The target is a TfoX/Sxy family protein from Pleionea, or possibly one domain of it. The site is a patch of helices and loops where hydrophobic side chains lie among polar groups and lysines.

Target sequence: MTKTSTMAPIESLRNLGPKSAQWLAAIDVYTYDDLQKLGPVTAYRLLQSAGYKVSLSLLYAMYGALEDLVWNQLPQTTKDDLIAALNDQPSPFA

Starting design, a 77-residue minibinder: SVEDVLLELREILMVDKPGAHIEVRVENGEYYVRINNGEWIKISEEQLRRIVEFLRKYYEKLPARFIVRRVLEIIAQ

Folding the sequences together gives this model.
């Protein structure tokens, strides 16, 4: 049983706030469903492509927002898996 | 609230700053910080609030080495 609506705005999601919502709006991500369709790794890369200096902290935050997990309590194995997935999608800017 | 402080910190840290990679964990109501993959250091809620107050103003404005220096000073207090 989830408490989060698929139409919930980005700003209302765990770990995410107004700045996250602003950046994600630039890549047409406005809701939980929008973020879920992309996944956190693709969203990270689209933000990079849009010119944002995106940190790993935002990658973890987006993952946690979708999984209802607090960004500062993610298991290290989860972080390692996210970094590995990110490395399979190199930045279009080098 | 401390939840608001931690969310603000997360929003500050979403901008990558090479040389000033700051991580925070919360475990059993205790706060820990790590800088540039160093050792985890236990901090108080007051130290956390002071760190976030400093980063709010200066994280994007100062070179990384000055960010690290100030955060370490706060941790030592």
């Amino acid at each position: 049983m989830t408490k989060t609506s698929t139409m919930a705005p980005i700003e209302s999601l765990r770990n995410l706030g107004p700045k996250s919502a602003q950046w994600l709006a630039a890549i047409d991500v406005y809701t939980y469903d929008d973020l879920q369709k992309l996944g956190p790794v693709t969203a990270y890369r689209l933000l990079q492509s849009a010119g944002y200096k995106v940190s790993l902290s935002l990658l973890y935050a987006m993952y946690g927002a979708l999984e209802d997990l607090v960004w500062n309590q993610l298991p290290q194995t989860t972080k390692d898996d996210l970094i590995a997935a990110l490395n399979d999608q190199p930045s279009p800017f080098a | 609230s401390v939840e608001d402080v931690l969310l603000e910190l997360r929003e500050i840290l979403m901008v990558d700053k090479p040389g000033a990679h700051i991580e925070v964990r919360v475990e059993n109501g205790e706060y820990y910080v790590r800088i540039n993959n160093g050792e985890w250091i236990k901090i108080s809620e007051e130290q956390l609030r002071r760190i976030v107050e400093f980063l709010r103003k200066y994280y994007e404005k100062l070179p990384a080495r000055f960010i690290v220096r100030r955060v370490l000073e706060i941790i030592a207090q």

All structures here are computed, as is every verdict on whether binding rises, falls or holds; nothing is measured. Each round makes substitutions in the binder and compares the result with the parent, the best design so far.

## Round 1: position 10

How does arginine 10 to lysine rate as a change to binding?

Prediction: Harmful, most likely. Arg10, in the binder's first helix, hydrogen-bonds to the target's Ser20 and Asn15 backbone and rests against Asn15, Ala61 and Trp71. With lysine, no reliable complex emerges. It keeps the charge but may lack the reach and broad tip needed for those contacts. The parent stays.

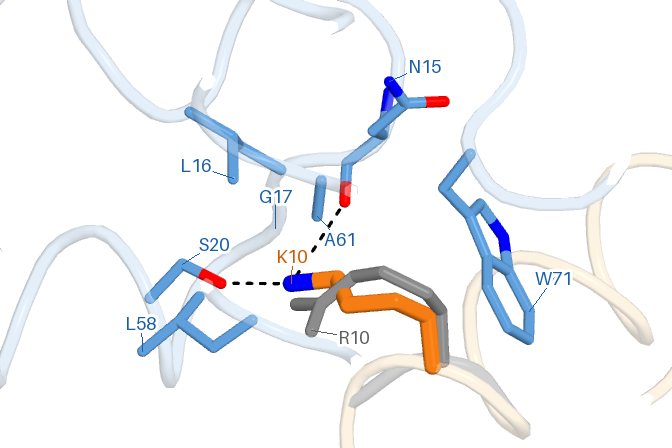
Arginine 10 to lysine, with the old side chain gray, the new one orange and target residues, including Asn15, Ser20 and Trp71, blue. Throughout, dashed lines are the polar contacts of just the one model drawn; the text goes by what most predictions agree on, which may be fewer bonds.

## Round 2: positions 11 and 23

What are glutamate 11 to isoleucine and glutamate 23 to glutamine likely to do to binding?

Prediction: Likely diminish it. The binder's Glu11 hydrogen-bonds to the target's backbone at Gly17, Lys19 and Ser20, which an isoleucine side chain cannot do. Glu23, on the first strand, only grazes the target's Lys79. The variant's placement is uncertain and it is dropped. Losing Glu11 is the likelier cause, though neither substitution is tested alone.

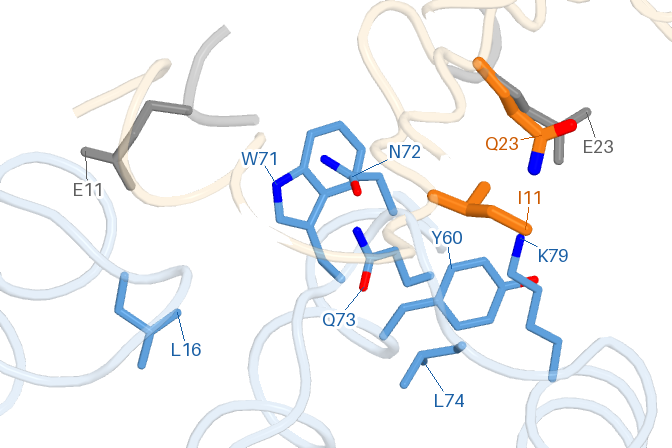
Glutamate 11 to isoleucine and glutamate 23 to glutamine, overlaid on the parent's pose near target Leu16, Trp71 and Lys79.

## Round 3: position 25

Say we engineer arginine 25 to glutamine. Gain, loss, or no real change in binding?

Prediction: No real change. Arg25, on the binder's first strand, leans on the target's Gln73 and hydrogen-bonds to the Leu74 backbone, but sits near the like-charged Lys79. Glutamine keeps the hydrogen bond and sheds both the packing and the repulsion, which may cancel. The parent stays.

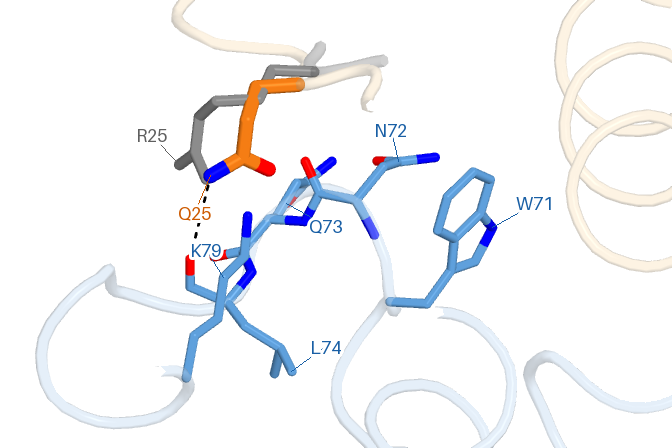
Arginine 25 to glutamine beside target Gln73, Leu74 and Lys79.

## Round 4: positions 9 and 15

Do leucine 9 to methionine and valine 15 to tyrosine make a better or a worse binder?

Prediction: A worse binder. Leu9 lies against the target's Trp71, and Val15, in the loop after the first helix, against its Trp23. Longer side chains may fit these rings poorly, but without a credible pose the blame cannot be divided. Neither is kept.

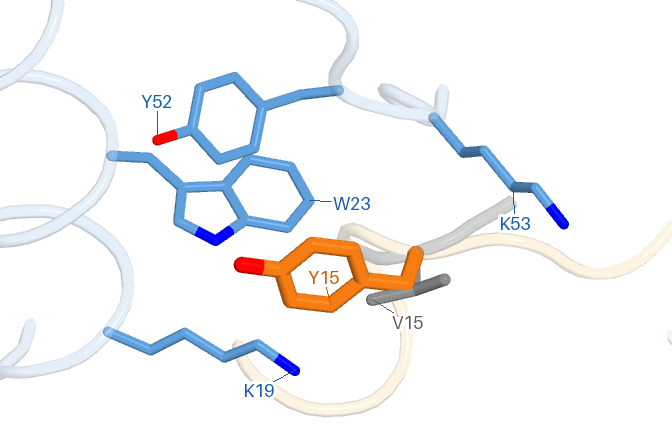
Valine 15 to tyrosine, overlaid on the parent's pose near target Lys19, Trp23 and Tyr52.

## Round 5: position 10

True or false: the arginine 10 to methionine variant binds less tightly than the parent.

Prediction: False; it binds far more tightly. Methionine gives up arginine's hydrogen bonds but keeps contact with the target's Ala61 and Trp71 and adds Leu16 and Leu58. These residues form a hydrophobic pocket, which probably suits a flexible, uncharged chain better than a charged one. The binder's Val24 backbone also gains a hydrogen bond to the target's Asn72. This variant becomes the parent.

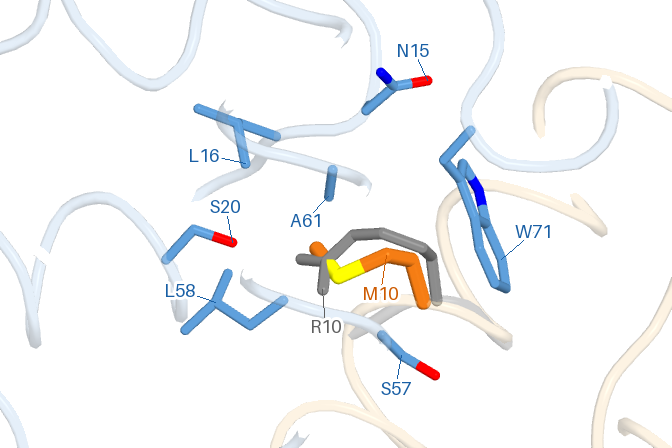
Arginine 10 to methionine among target Leu16, Leu58, Ala61 and Trp71.

## Round 6: positions 3 and 14

How do glutamate 3 to methionine and methionine 14 to leucine rate for binding?

Prediction: Very harmful, most likely. Glu3 merely brushes the target's Arg14, whereas Met14 nestles among its Lys19, Ser20, Trp23 and Leu58 and hydrogen-bonds with Ser55. The pair yields no dependable pose and is discarded. Shorter, branched leucine may fit that space badly, though its effect is not isolated.

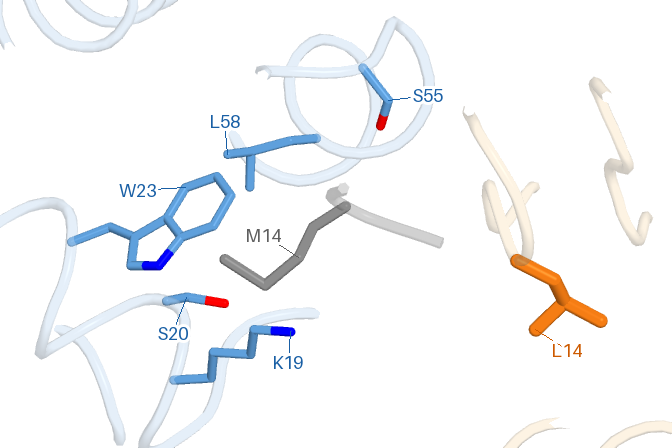
Methionine 14 to leucine, overlaid on the parent's pose near target Trp23, Ser55 and Leu58.

## Round 7: position 25

With Met10 in place, what is arginine 25 to glutamine likely to do to binding?

Prediction: Likely nothing. Glutamine retains the bond to the target's Leu74 backbone, adds one to the Asn72 backbone, and replaces repulsion from Lys79 with a hydrogen bond. The extra bonds bring no clear gain, perhaps because water competes for these groups. Arg25 stays.

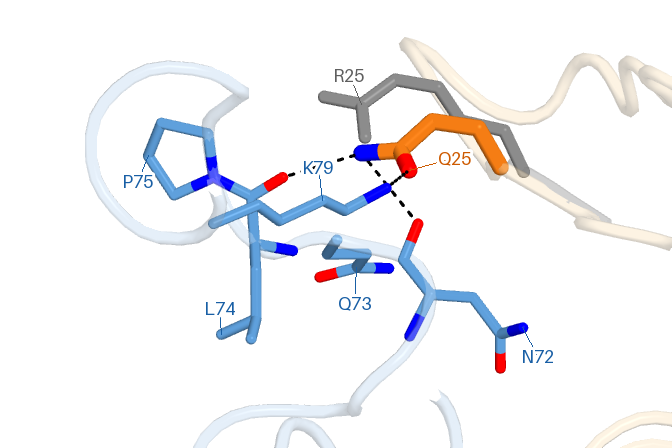
Arginine 25 to glutamine near target Asn72, Leu74 and Lys79.

## Round 8: positions 10 and 15

Say we introduce methionine 10 to serine and valine 15 to serine. Gain, loss, or no real change?

Prediction: A large loss. The binder's Ser10 hydrogen-bonds to the target's Asn15 backbone and touches Trp71, but loses Leu16, Leu58 and Ala61. Its Ser15 trades packing on the target's Trp23 for a hydrogen bond to Lys19. The polar contacts apparently cannot repay the lost hydrophobic ones, and the parent stands.

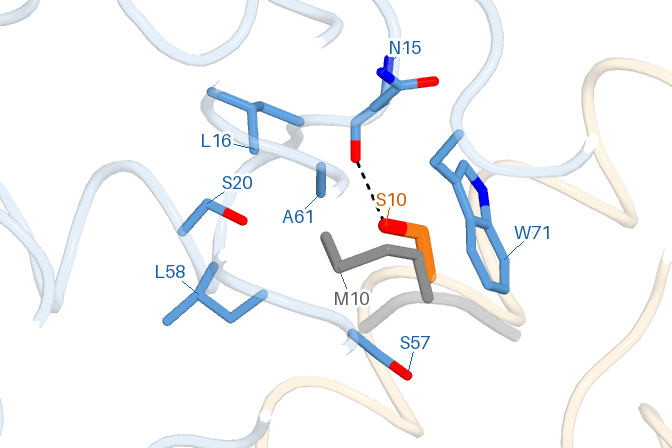
Methionine 10 to serine among target Asn15, Leu16, Leu58 and Trp71.

## Round 9: position 7

Does leucine 7 to asparagine make a better or a worse binder?

Prediction: A much worse binder. Leu7, in the first helix, covers the target's Asn15 and Leu16, while asparagine only skims Asn15. This spot seems to need a nonpolar side chain, so Leu7 is retained.

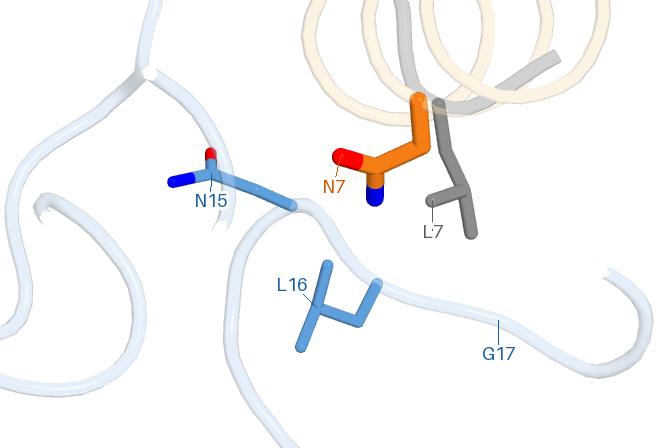
Leucine 7 to asparagine beside target Asn15, Leu16 and Gly17.

## Round 10: positions 10 and 14

True or false: the variant with methionine 10 to tyrosine and methionine 14 to tryptophan binds less tightly than the parent.

Prediction: True, by a wide margin. Both methionines reach the target's Leu58, Met10 beside Trp71 and Met14 beside Trp23. With rigid rings in their place, no convincing complex forms, plausibly because one or both are too bulky. The methionines stay.

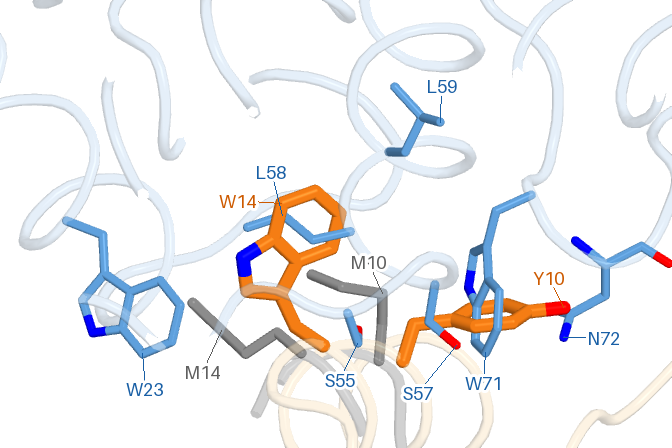
Methionine 10 to tyrosine and methionine 14 to tryptophan, overlaid on the parent's pose near target Trp23, Leu58 and Trp71.

## Round 11: positions 11 and 60

How do glutamate 11 to aspartate and glutamate 60 to aspartate rate for binding?

Prediction: Very harmful, most likely. Asp11 still contacts the target's Lys19 but loses Glu11's bonds to Gly17 and Ser20. In the binder's second helix, Asp60 loses Glu60's salt bridge to Lys19. The binder's Leu7 and Met10 also slip off the target's Leu16, and its Val24 off Asn72. With charge unchanged, shorter reach is the likely problem. Both glutamates remain.

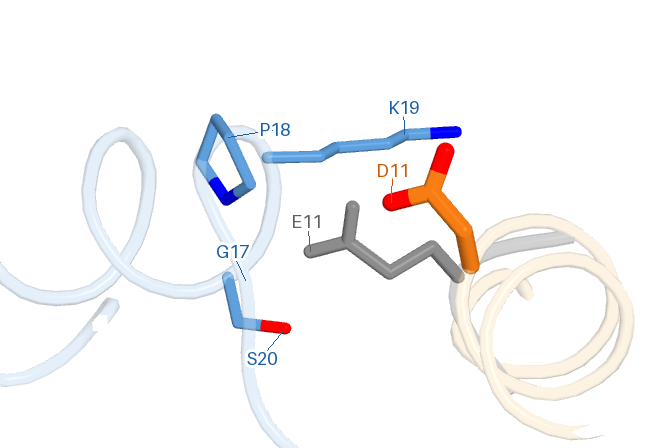
Glutamate 11 to aspartate beside target Gly17, Lys19 and Ser20.

## Round 12: positions 9 and 15

What are leucine 9 to proline and valine 15 to leucine likely to do to binding?

Prediction: Likely diminish it greatly. The original residues touch the target's Trp71 and Trp23 respectively, and the variant has no trustworthy pose. Proline tends to break helices, making it the natural suspect, but Leu15 may contribute. Neither goes forward.

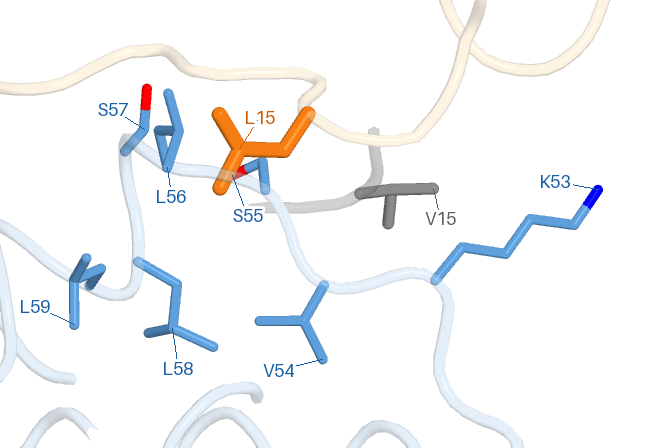
Valine 15 to leucine, overlaid on the parent's pose near target Lys53, Val54 and Ser55.

## Round 13: position 9

Say we engineer leucine 9 to tyrosine. Gain, loss, or no real change?

Prediction: A large loss. Leu9 sits against the target's Trp71, and tyrosine leaves the binder without a settled placement. An aromatic neighbour does not guarantee useful stacking, and leucine's compact shape probably fits better. The parent stays.

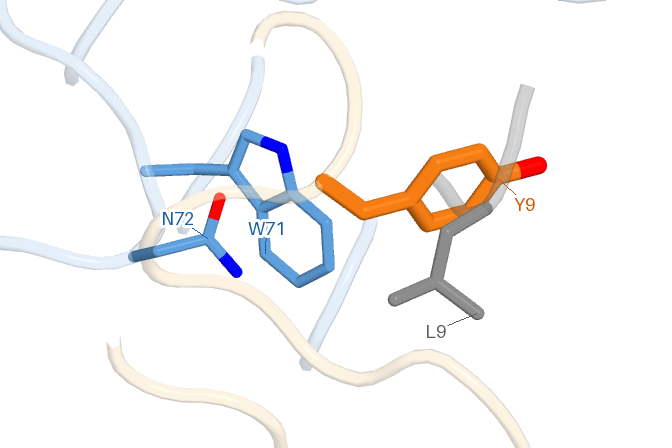
Leucine 9 to tyrosine, overlaid on the parent's pose near target Trp71 and Asn72.

## Round 14: position 13

Does leucine 13 to lysine make a better or a worse binder?

Prediction: A much worse binder. Leu13, near the end of the first helix, hydrogen-bonds to the target's Ser55 through its backbone. Lysine could do likewise, so that contact does not explain why no reliable pose appears. Leucine may support the binder's own fold, and it is kept.

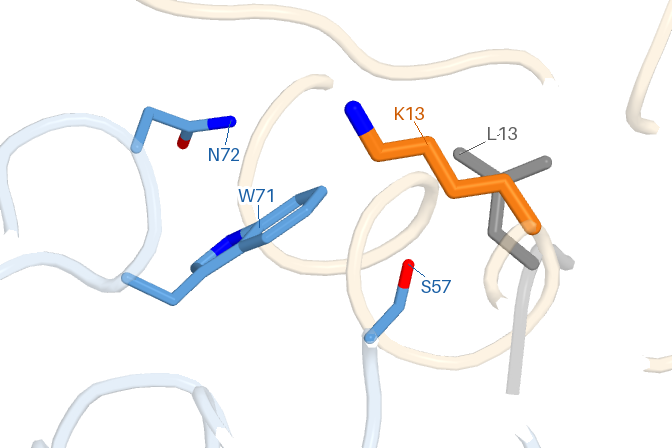
Leucine 13 to lysine, overlaid on the parent's pose near target Ser57, Trp71 and Asn72.

## Round 15: position 57

True or false: the lysine 57 to glutamate variant binds less tightly than the parent.

Prediction: False; it binds more tightly. Neither side chain at this position in the second helix makes lasting contact with the target, so contacts offer no explanation. A more negative binder might suit the site's lysines. This variant becomes the parent.

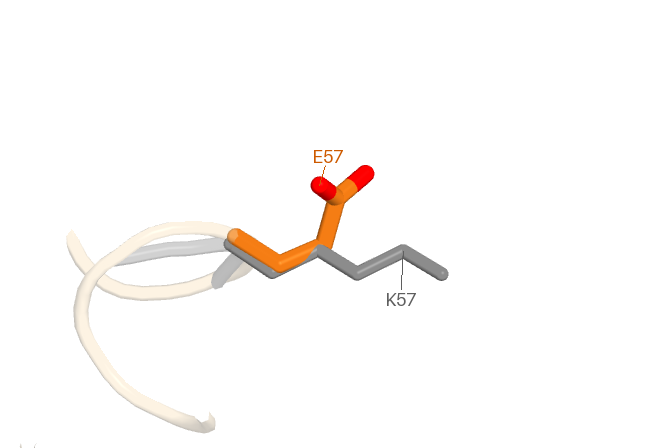
Lysine 57 to glutamate, with no target residue near enough to be drawn.

## Round 16: position 16

How does aspartate 16 to glutamate rate as a change to binding?

Prediction: Very harmful, most likely. The binder's loop residue Asp16 makes a backbone-to-backbone hydrogen bond with the target's Lys53 and rests on Ser55. Glutamate keeps both and adds packing on Lys53, so the contacts do not account for the drop. The parent is unchanged.

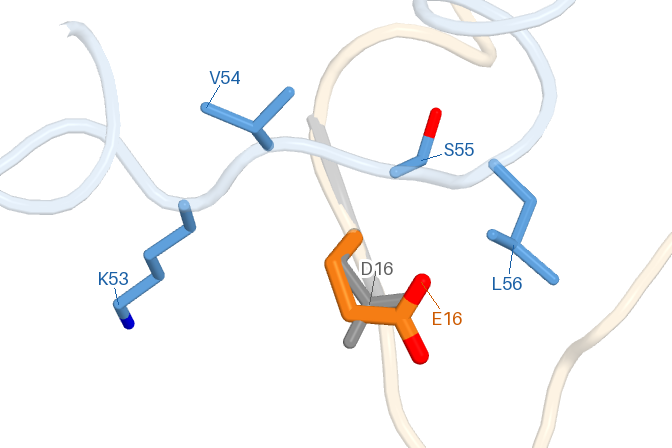
Aspartate 16 to glutamate beside target Lys53, Val54 and Ser55.

## Round 17: positions 16 and 65

What is aspartate 16 to glutamate, together with arginine 65 to glutamate, likely to do to binding?

Prediction: Likely enhance it. Glu16 makes the same contacts as in the previous round, and the binder's Val24 loses its bond to the target's Asn72. Position 65, in the third helix, has no steady target contact before or after. Since Glu16 alone fares badly, Glu65 makes the difference here, perhaps through overall charge, though it is untested without Glu16. Both enter the new parent.

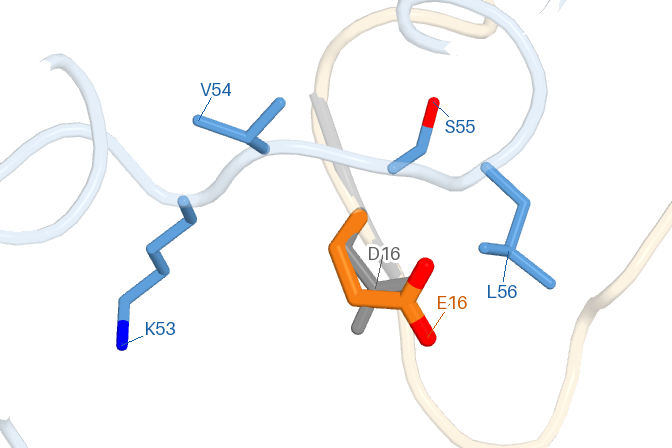
Aspartate 16 to glutamate in the double variant, near target Lys53 and Ser55.

## Round 18: position 10

Say we introduce methionine 10 to alanine. Gain, loss, or no real change?

Prediction: A large loss. Alanine still touches the target's Trp71 but no longer reaches Leu16, Leu58 or Ala61. Being nonpolar is apparently not enough without the length to fill the pocket. Met10 stays.

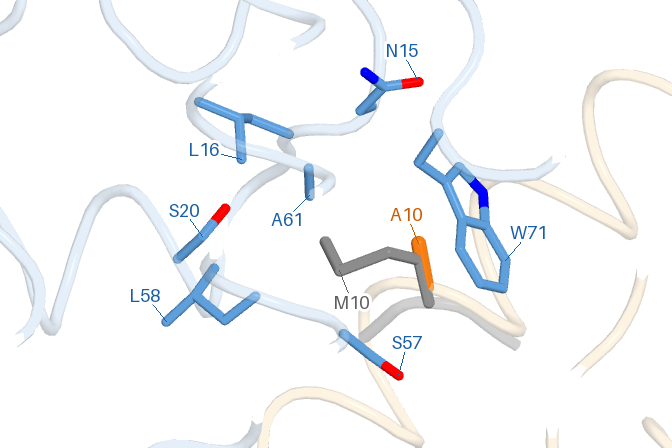
Methionine 10 to alanine among target Leu16, Leu58, Ala61 and Trp71.

## Round 19: positions 14 and 25

Do methionine 14 to glutamine and arginine 25 to isoleucine make a better or a worse binder?

Prediction: A much worse binder. Gln14 keeps contact with the target's Trp23, Leu58 and Ser55 and hydrogen-bonds to Ser20, but loses Lys19 and places a polar amide in hydrophobic surroundings. Ile25 loses the target's Gln73 and Leu74, only brushing Asn72 and Lys79. The binder's Glu60 also loses its salt bridge to Lys19. Either substitution could be responsible, and neither is kept.

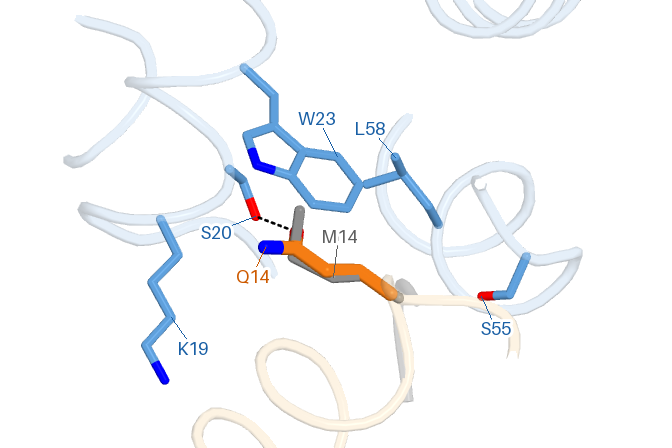
Methionine 14 to glutamine among target Ser20, Trp23 and Leu58.

## The resulting design

The best design comes from round 17 and carries arginine 10 to methionine, aspartate 16 to glutamate, lysine 57 to glutamate and arginine 65 to glutamate. Its interface is modelled with confidence, and it is predicted to bind far better than the starting design.

Final sequence: SVEDVLLELMEILMVEKPGAHIEVRVENGEYYVRINNGEWIKISEEQLRRIVEFLREYYEKLPAEFIVRRVLEIIAQ

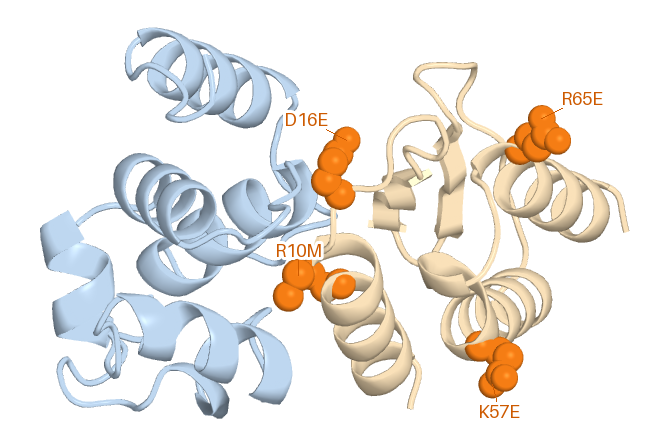
The whole final complex, with the target pale blue, the binder pale orange and the side chains that differ from the start as orange spheres.

## What this target wants

The predictions favor an interface carried by the binder's first helix. Position 10 does best with a long, flexible, nonpolar methionine among the target's Leu16, Leu58, Ala61 and Trp71. Around it, the binder's Leu7 covers the target's Asn15 and Leu16, and its Leu9 meets Trp71. The binder's Met14 and Val15 lie against the target's Trp23, and both appear worth keeping, although neither is changed alone.

On the polar side, the predictions favor glutamate's reach at binder positions 11 and 60, facing the target's Gly17 to Ser20 stretch, again on evidence from paired substitutions. The binder's backbone bonds to the target's Ser55 through positions 13 and 14, to Lys53 through 16, and to Asn72 through 26. Position 25 accepts arginine or glutamine. Away from the interface, glutamate is favored at 57, and at 65 alongside Glu16.

The predictions argue against small side chains or lysine at 10, asparagine at 7, tyrosine at 9, lysine at 13, paired aromatic rings at 10 and 14, and Glu16 without Glu65.